# Fitting a minibinder to a STAS/SEC14 domain-containing protein

How do you cover a greasy patch of protein when charged side chains crowd its edges? That is the problem posed by our target, a STAS/SEC14 domain-containing protein. Its site mixes methionine, isoleucine, leucine and proline with lysine, arginine and glutamate, so a binder has to bury nonpolar surface without leaving charges cut off from water or a partner.

All structures and binding effects here are predicted by a model, and none is an experimental result.

The target sequence: MKFFREAEPDIFVATGQLITEQDGQDWVAEYDRLLARDRPMVVIAHAEDRPQPPAGKPMILWMKAHKADLGRLVKQTIYVVVDATERAEMERALPGRAKASPYPMALAASEAEAIAAARRNL

The starting minibinder, 66 residues long: EEEVELSESIRDILALIAIVFGPREAKGLDEFINSGKVSKEKWEKLKKFIKKKFGIDVDEVEKEFQ

Predicted starting complex, target first:
């Protein structure tokens, strides 16, 4: 996969640059393959690695259309926010955003921390 | 003065924008995600901002959930 790396069984790290609309469509197709496994999983994303607008639109449409499957299979999405100040700001915003989220959300200071947390949620 | 009620579908779209584009890019959306009523003037300004910054027409996207 171009946009997901399986760091450990059922623990995926979102990777790659999301620049074009095609990148967003390819991301959607890859995530569909993850959901097709029909097993609980955790997704880890780096909050600093944001999509460009053309890629983000197909991602948003797809996530809204698949809220039920995401909520059933994605036990947590963990955002890595390395900067402590930004992480604190996001901690304050998280409860409101999580209410509308298709899956539970959490923050971590590093990828290693995120993987450790992911193990506890599987 | 004049207020509008944001539908659950609109608020879901705003939250998904925040989730996808990240914490810095979506900082101004939290007021609207967390509130069911906002001024019409503020809402129209936010829609223009979202269109300019993210290329997303929120009203159009809401219609596409059929």
């Amino acid at each position: 996969m171009k946009f997901f790396r399986e760091a450990e069984p059922d623990i995926f790290v979102a990777t790659g640059q999301l620049i074009t609309e095609q990148d967003g469509q390819d991301w959607v197709a890859e995530y569909d393959r993850l959901l097709a496994r029909d097993r609980p999983m955790v997704v880890i994303a780096h909050a600093e690695d944001r999509p460009q607008p053309p890629a983000g639109k197909p991602m948003i449409l797809w996530m809204k259309a698949h809220k039920a499957d995401l909520g059933r299979l994605v036990k947590q999405t963990i955002y890595v926010v390395v900067d402590a100040t930004e992480r604190a700001e996001m901690e304050r915003a998280l409860p409101g955003r999580a209410k509308a989220s298709p899956y539970p959300m959490a923050l971590a200071a590093s990828e290693a921390e995120a993987i450790a947390a992911a193990r506890r949620n599987l | 003065e004049e207020e509008v009620e944001l539908s659950e579908s609109i608020r879901d779209i705003l939250a998904l924008i925040a989730i996808v584009f990240g914490p810095r890019e979506a900082k101004g959306l939290d007021e609207f995600i967390n509130s069911g009523k906002v001024s019409k003037e503020k809402w129209e300004k936010l829609k223009k901002f979202i269109k300019k910054k993210f290329g997303i027409d929120v009203d159009e996207v809401e219609k596409e959930f059929q």

At the outset, the binder's first helix lies across target I60, M63 and K64. Its second helix faces target M90 and R97, and its fourth meets target L61. Each design below adds substitutions to the best design so far and is compared with it.

## L16F and I17F

Both substitutions put phenylalanine into the first helix, where binder L16 rests against target I60, M63 and K64, and binder I17 against I60. The modelled interaction gets weaker, so the starting design stays.

Binder F16 leaves target I60 and reaches K67 and P102, while binder F17 still meets I60. Nearby, binder I13 loses target K64. The rings may be too bulky for the helix to sit as before.

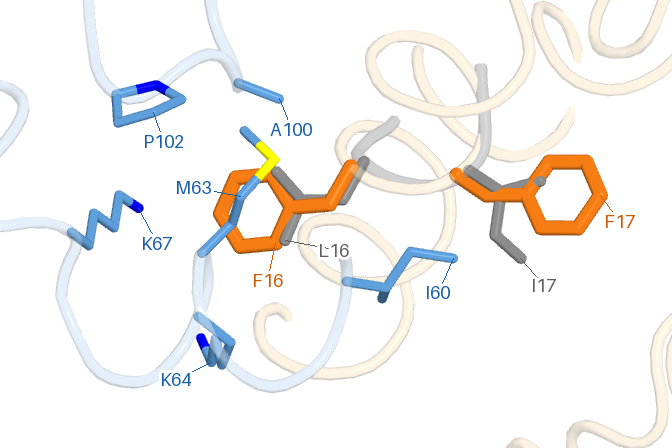
L16F and I17F near target I60, M63, K64, K67 and P102, with old side chains in gray, new ones in orange and target residues in blue. In every panel, a dashed line is a polar contact in that particular model; the description keeps to bonds found in a majority of the models.

## L16I and R24K

This time binder L16, on target I60, M63 and K64, becomes its isomer. In the second helix, binder R24, which forms a salt bridge with target E86, becomes lysine. The predicted effect is neutral, and neither substitution is kept.

Both new residues retain the old partners, probably because one preserves nonpolar volume and the other positive charge.

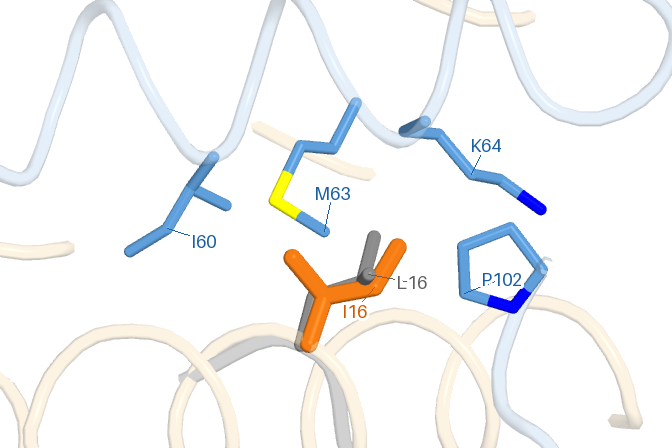
L16I beside target I60, M63, K64 and P102.

## R24K and E64R

Lysine again replaces the binder arginine paired with target E86. Meanwhile binder E64, which grazes target L61 from the fourth helix, becomes arginine. This is a better predicted binder, and it becomes the best design so far.

The contacts do not explain why: binder K24 has no consistent partner, and binder R64 only brushes target L61. Perhaps reversing the charge at position 64 suits the binder's own acidic final helix.

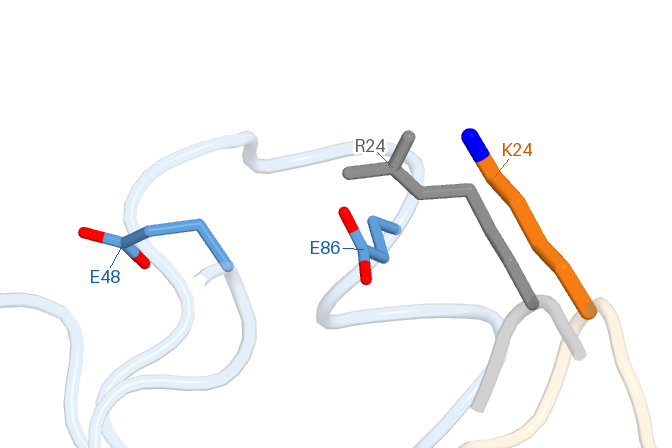
R24K with target E48 and E86.

## P23Q and V61I

Binder P23 sits against target M90 near the start of the second helix, and binder V61 against target L61 in the fourth. With glutamine and isoleucine in their places, the modelled interaction gets stronger. Both are carried forward, joining R24K and E64R.

Binder Q23 keeps M90 and adds a hydrogen bond to target R97. Binder I61 stays on target L61, where its extra carbon may give a snugger fit. This design alone cannot divide the credit.

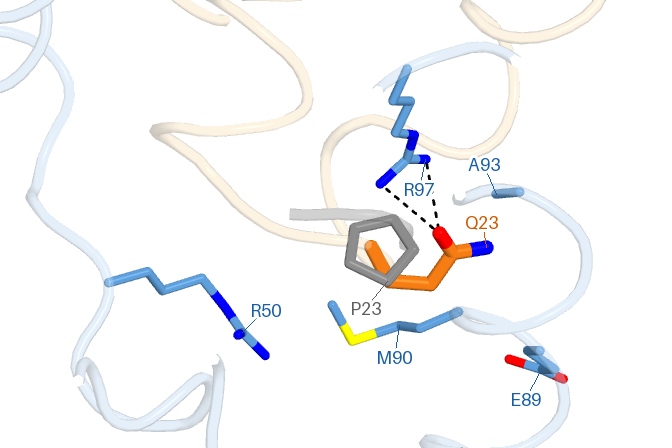
P23Q among target R50, E89, M90, A93 and R97.

## Q23A and K37I

Alanine replaces binder Q23, the partner of target M90 and R97. Isoleucine replaces binder K37, a strand residue with no regular target contact. The pair is predicted to be harmless but no improvement, and it is not adopted.

Binder A23 only skims target R97, and binder I37 remains outside the interface. This suggests that the glutamine's contacts, hydrogen bond included, are dispensable.

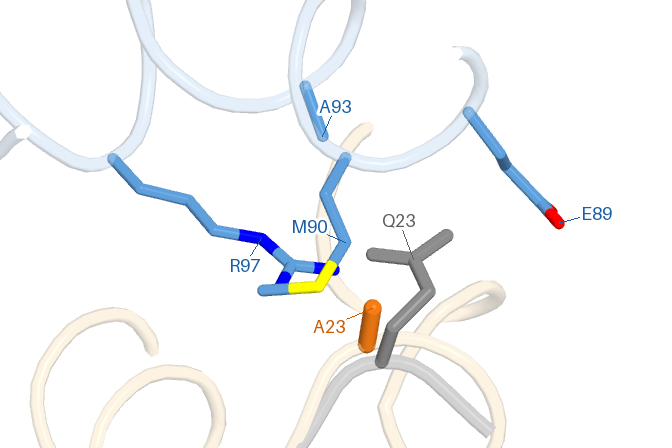
Q23A with target E89, M90, A93 and R97.

## F21S and A26L

Binder F21 ends the first helix, nestled among target P51, P53, G56 and I60. It becomes serine, while binder A26, at the fringe of target R97, becomes leucine. The predicted effect is strongly negative, and both are discarded.

Binder S21 manages only a glancing contact with target R50, and binder L26 gains nothing. Along the first helix, L16 loses target I60 and V20 loses target M59. A small polar group probably cannot replace a ring lying against prolines and glycine, though the leucine may share the blame.

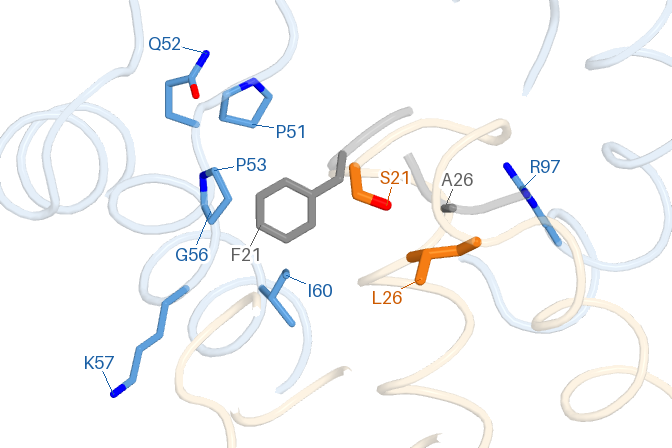
F21S and A26L with target P51, P53, G56, I60 and R97.

## I17N and G55N

Asparagine goes in for binder I17, which leans on target I60, and for binder G55, a loop residue just within reach of target K57. The result is a much poorer predicted binder and is set aside.

Each new residue keeps the old neighbor, but binder S9 loses its hydrogen bond to target K64, and binder L16 loses target P102. An amide pressed against isoleucine likely gives up water for little return. The loop may also need glycine's flexibility.

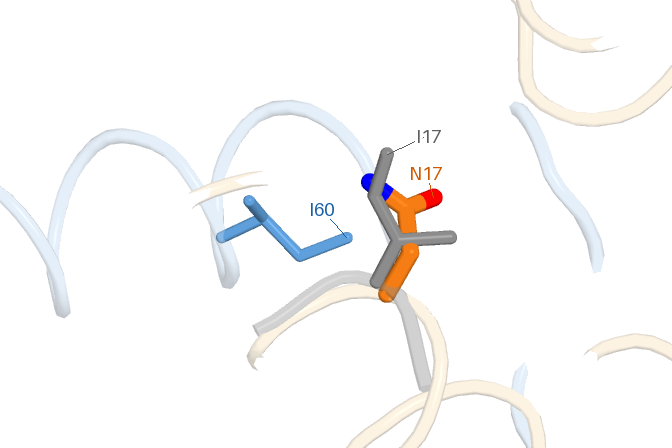
I17N next to target I60.

## A18G and F54I

In the first helix, binder A18 lies against target R97. In the third, binder F54 lightly touches target P53. Shrinking them to glycine and isoleucine makes the modelled interaction far weaker, so neither is kept.

Binder G18 makes a backbone hydrogen bond to R97, while binder V20 loses target M59 and binder R64 loses target L61. Glycine may loosen the helix, and the missing ring may have supported the binder's fold.

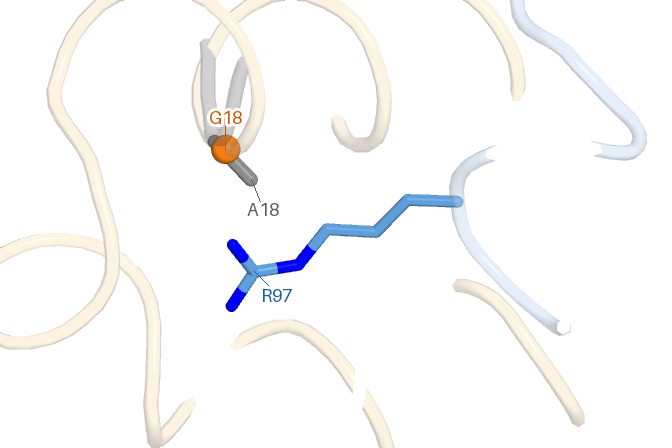
A18G beside target R97.

## L16V and Q23D

In the best design so far, binder L16 contacts target I60, M63, K64 and P102, and binder Q23 contacts target M90 and R97. Substituting valine and aspartate is predicted to be very harmful, and the design is dropped.

Binder V16 holds I60 and M63 but falls short of K64 and P102, and binder D23 has no lasting partner. Since alanine is tolerated at 23, lost reach at 16 is a plausible cause, although aspartate's charge could carry its own cost.

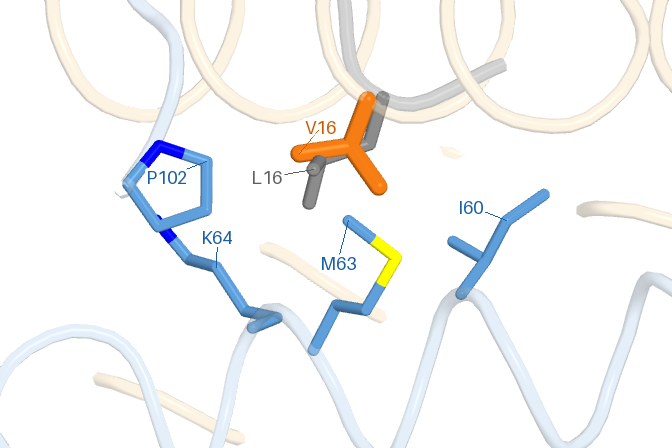
L16V with target I60, M63, K64 and P102.

## V20Y and A26W

Binder V20, tucked among target P51, M59, I60 and M63, becomes tyrosine. Binder A26, in marginal contact with target R97, becomes tryptophan. Predicted binding weakens sharply, leaving the best design so far unchanged.

Binder Y20 forms a hydrogen bond to target Y103 but keeps only M63 of valine's partners, and binder W26 finds no stable contact. Binder I17 and I19 lose target I60 and S101, respectively, as though the tyrosine were wedging the helix away.

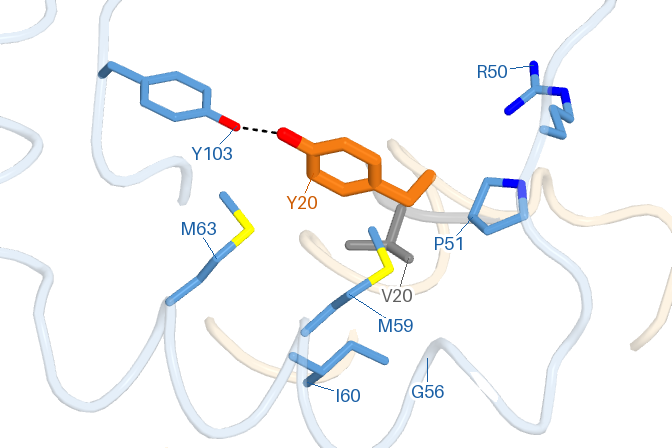
V20Y among target P51, M59, I60, M63 and Y103.

## R64W and F65E

In the fourth helix, binder R64 now rests on target L61, and binder F65 covers target L61, K64 and A65. They become tryptophan and glutamate. The predicted effect is large and negative, so both are left behind.

Binder W64 stays on L61. Binder E65 forms a salt bridge with target K64 but gives up L61 and A65. An exposed ion pair is probably poor compensation for the surface the phenylalanine buried.

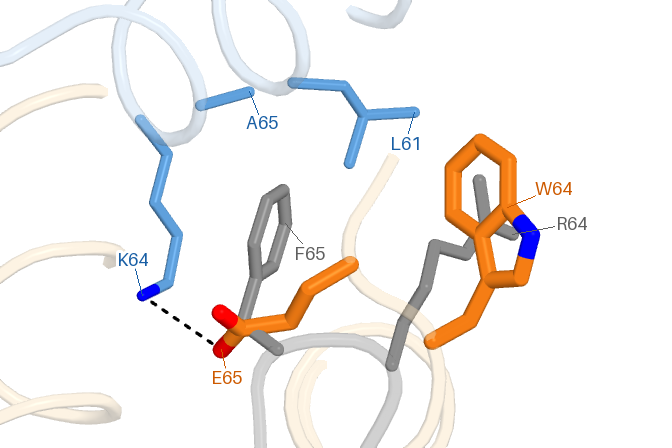
R64W and F65E against target L61, K64 and A65.

## D30T and F65K

Threonine replaces binder D30, the second helix's salt-bridge partner for target R97. Lysine replaces binder F65 over target L61, K64 and A65. The modelled interaction gets much weaker, and the pair is rejected.

Neither new residue holds on to the target. Binder Q23 also loses target M90, and binder K27 its salt bridge to target E89. Removing the aspartate may unmoor the second helix, while the new lysine may be repelled by target K64.

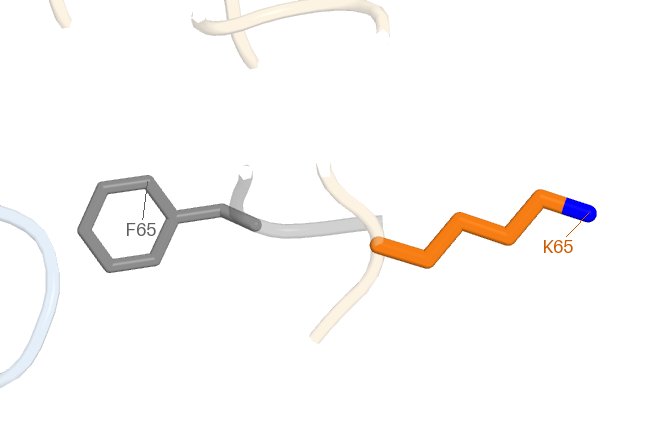
F65K, with the old binder overlaid on the new pose and no target residue near enough to draw.

## V20M and N34L

Binder V20, surrounded by target P51, M59, I60 and M63, becomes methionine. Binder N34, which brushes target G96 from the second helix, becomes leucine. This is a far poorer predicted binder and goes no further.

Binder L34 settles onto G96, but binder M20 loses M63, and binder R64 and F65 both lose target L61. Taken with the tyrosine design, this hints that position 20 needs a compact side chain, though neither design changes it alone.

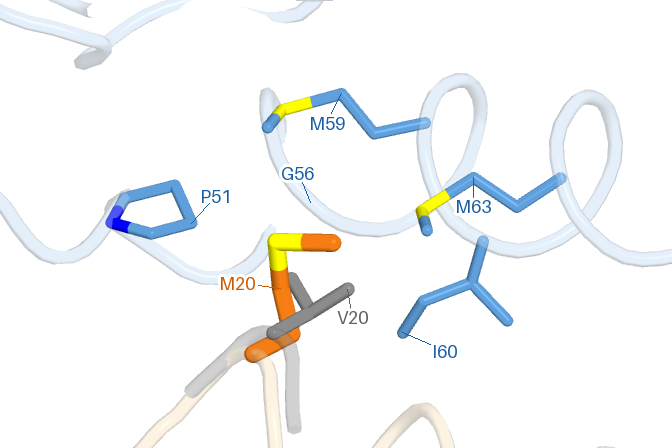
V20M among target P51, G56, M59, I60 and M63.

## Q23P and K24R

These substitutions restore starting residues at binder Q23, which contacts target M90 and R97, and binder K24, which grazes target R50. The modelled interaction is about as strong as before, so Q23 and K24 stay.

Binder P23 keeps M90 without the hydrogen bond. Binder R24 regains its salt bridge to target E86 but sits near the like charge of R50. This design differs from the start only by V61I and E64R, so that pair appears sufficient for the predicted gain.

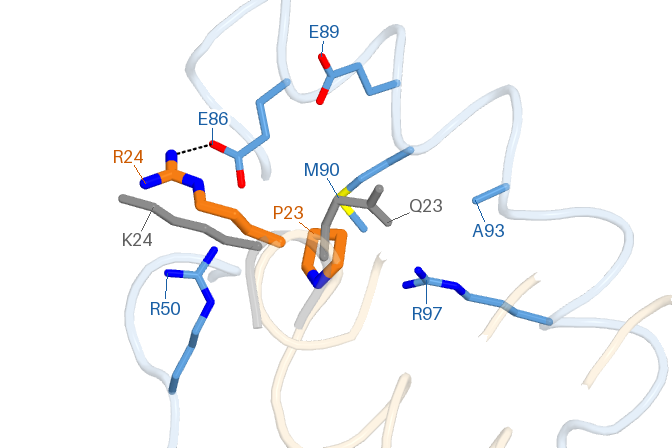
Q23P and K24R with target R50, E86, M90 and R97.

## E25R and I61L

Binder E25, in faint contact with target R50 from the second helix, becomes arginine. Binder I61, against target L61, becomes leucine. The predicted effect is negative, and neither is retained.

Binder R25 forms a hydrogen bond to the backbone of target P51, and the new leucine still meets target L61. However, binder S9 and I13 lose target K64, and binder F65 loses target A65. Different branching may shift the helices, or arginine may be unwelcome near target R50.

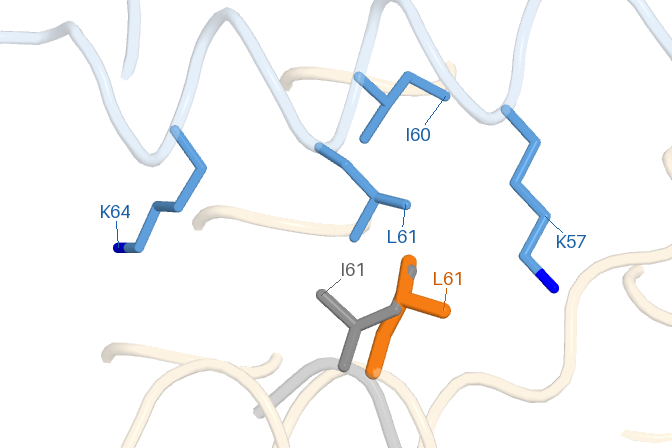
Binder I61L beside target K57, I60, L61 and K64.

## K53E and F54P

Binder K53 and F54, both in the third helix, make only slight contact with target P53. Changing them to glutamate and proline is predicted to be highly harmful, and the best design so far stands.

Binder P54 now lies against target P53, binder E53 has no persistent contact, and binder Q23 loses target M90. These small shifts hardly explain the result. Proline may disrupt the third helix and, with it, the fold.

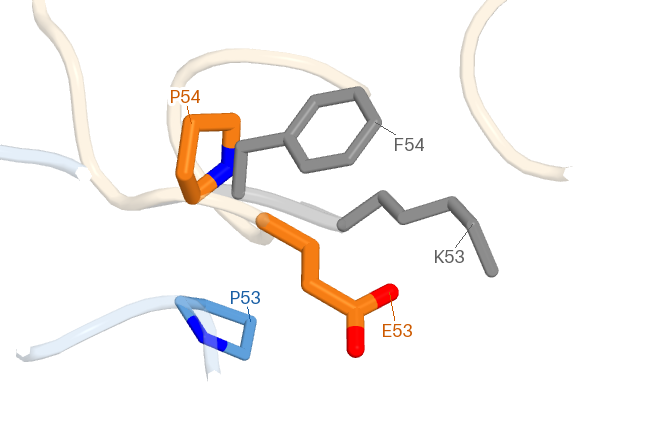
Binder K53E and F54P near target P53.

## The best design overall

The best design carries P23Q, R24K, V61I and E64R. It is a far better predicted binder than the start, and its interface is modelled with confidence.

Its sequence: EEEVELSESIRDILALIAIVFGQKEAKGLDEFINSGKVSKEKWEKLKKFIKKKFGIDVDEIEKRFQ

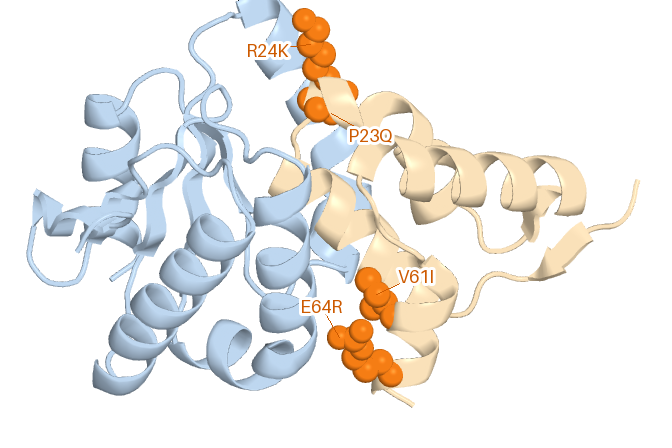
The whole final complex, with the target in pale blue, the binder in pale orange and side chains that differ from the start as orange spheres.

## What this target wants from a binder

The predictions favor a closely fitted nonpolar face on the binder's first helix, centered on target I60 and M63. That means leucine or isoleucine at 16, isoleucine at 17, alanine at 18, compact valine at 20 and an aromatic ring at 21 against target P51 and P53. On the fourth helix, they favor binder I61, R64 and F65 gathered around target L61. Because substitutions come in pairs, these preferences at single positions are inferences.

Polar contacts line the rim, where binder S9, D12, K27 and D30 pair with target K64, K67, E89 and R97, respectively. There is some freedom at binder position 23, where glutamine, alanine and proline all appear acceptable, and at 24, which takes lysine or arginine.

The predictions disfavor designs that enlarge, shrink or add polarity to the central nonpolar side chains, even when a new hydrogen bond or salt bridge appears. They also argue against glycine at binder position 18 or proline at 54, which may unsettle the helices that hold the interface in place.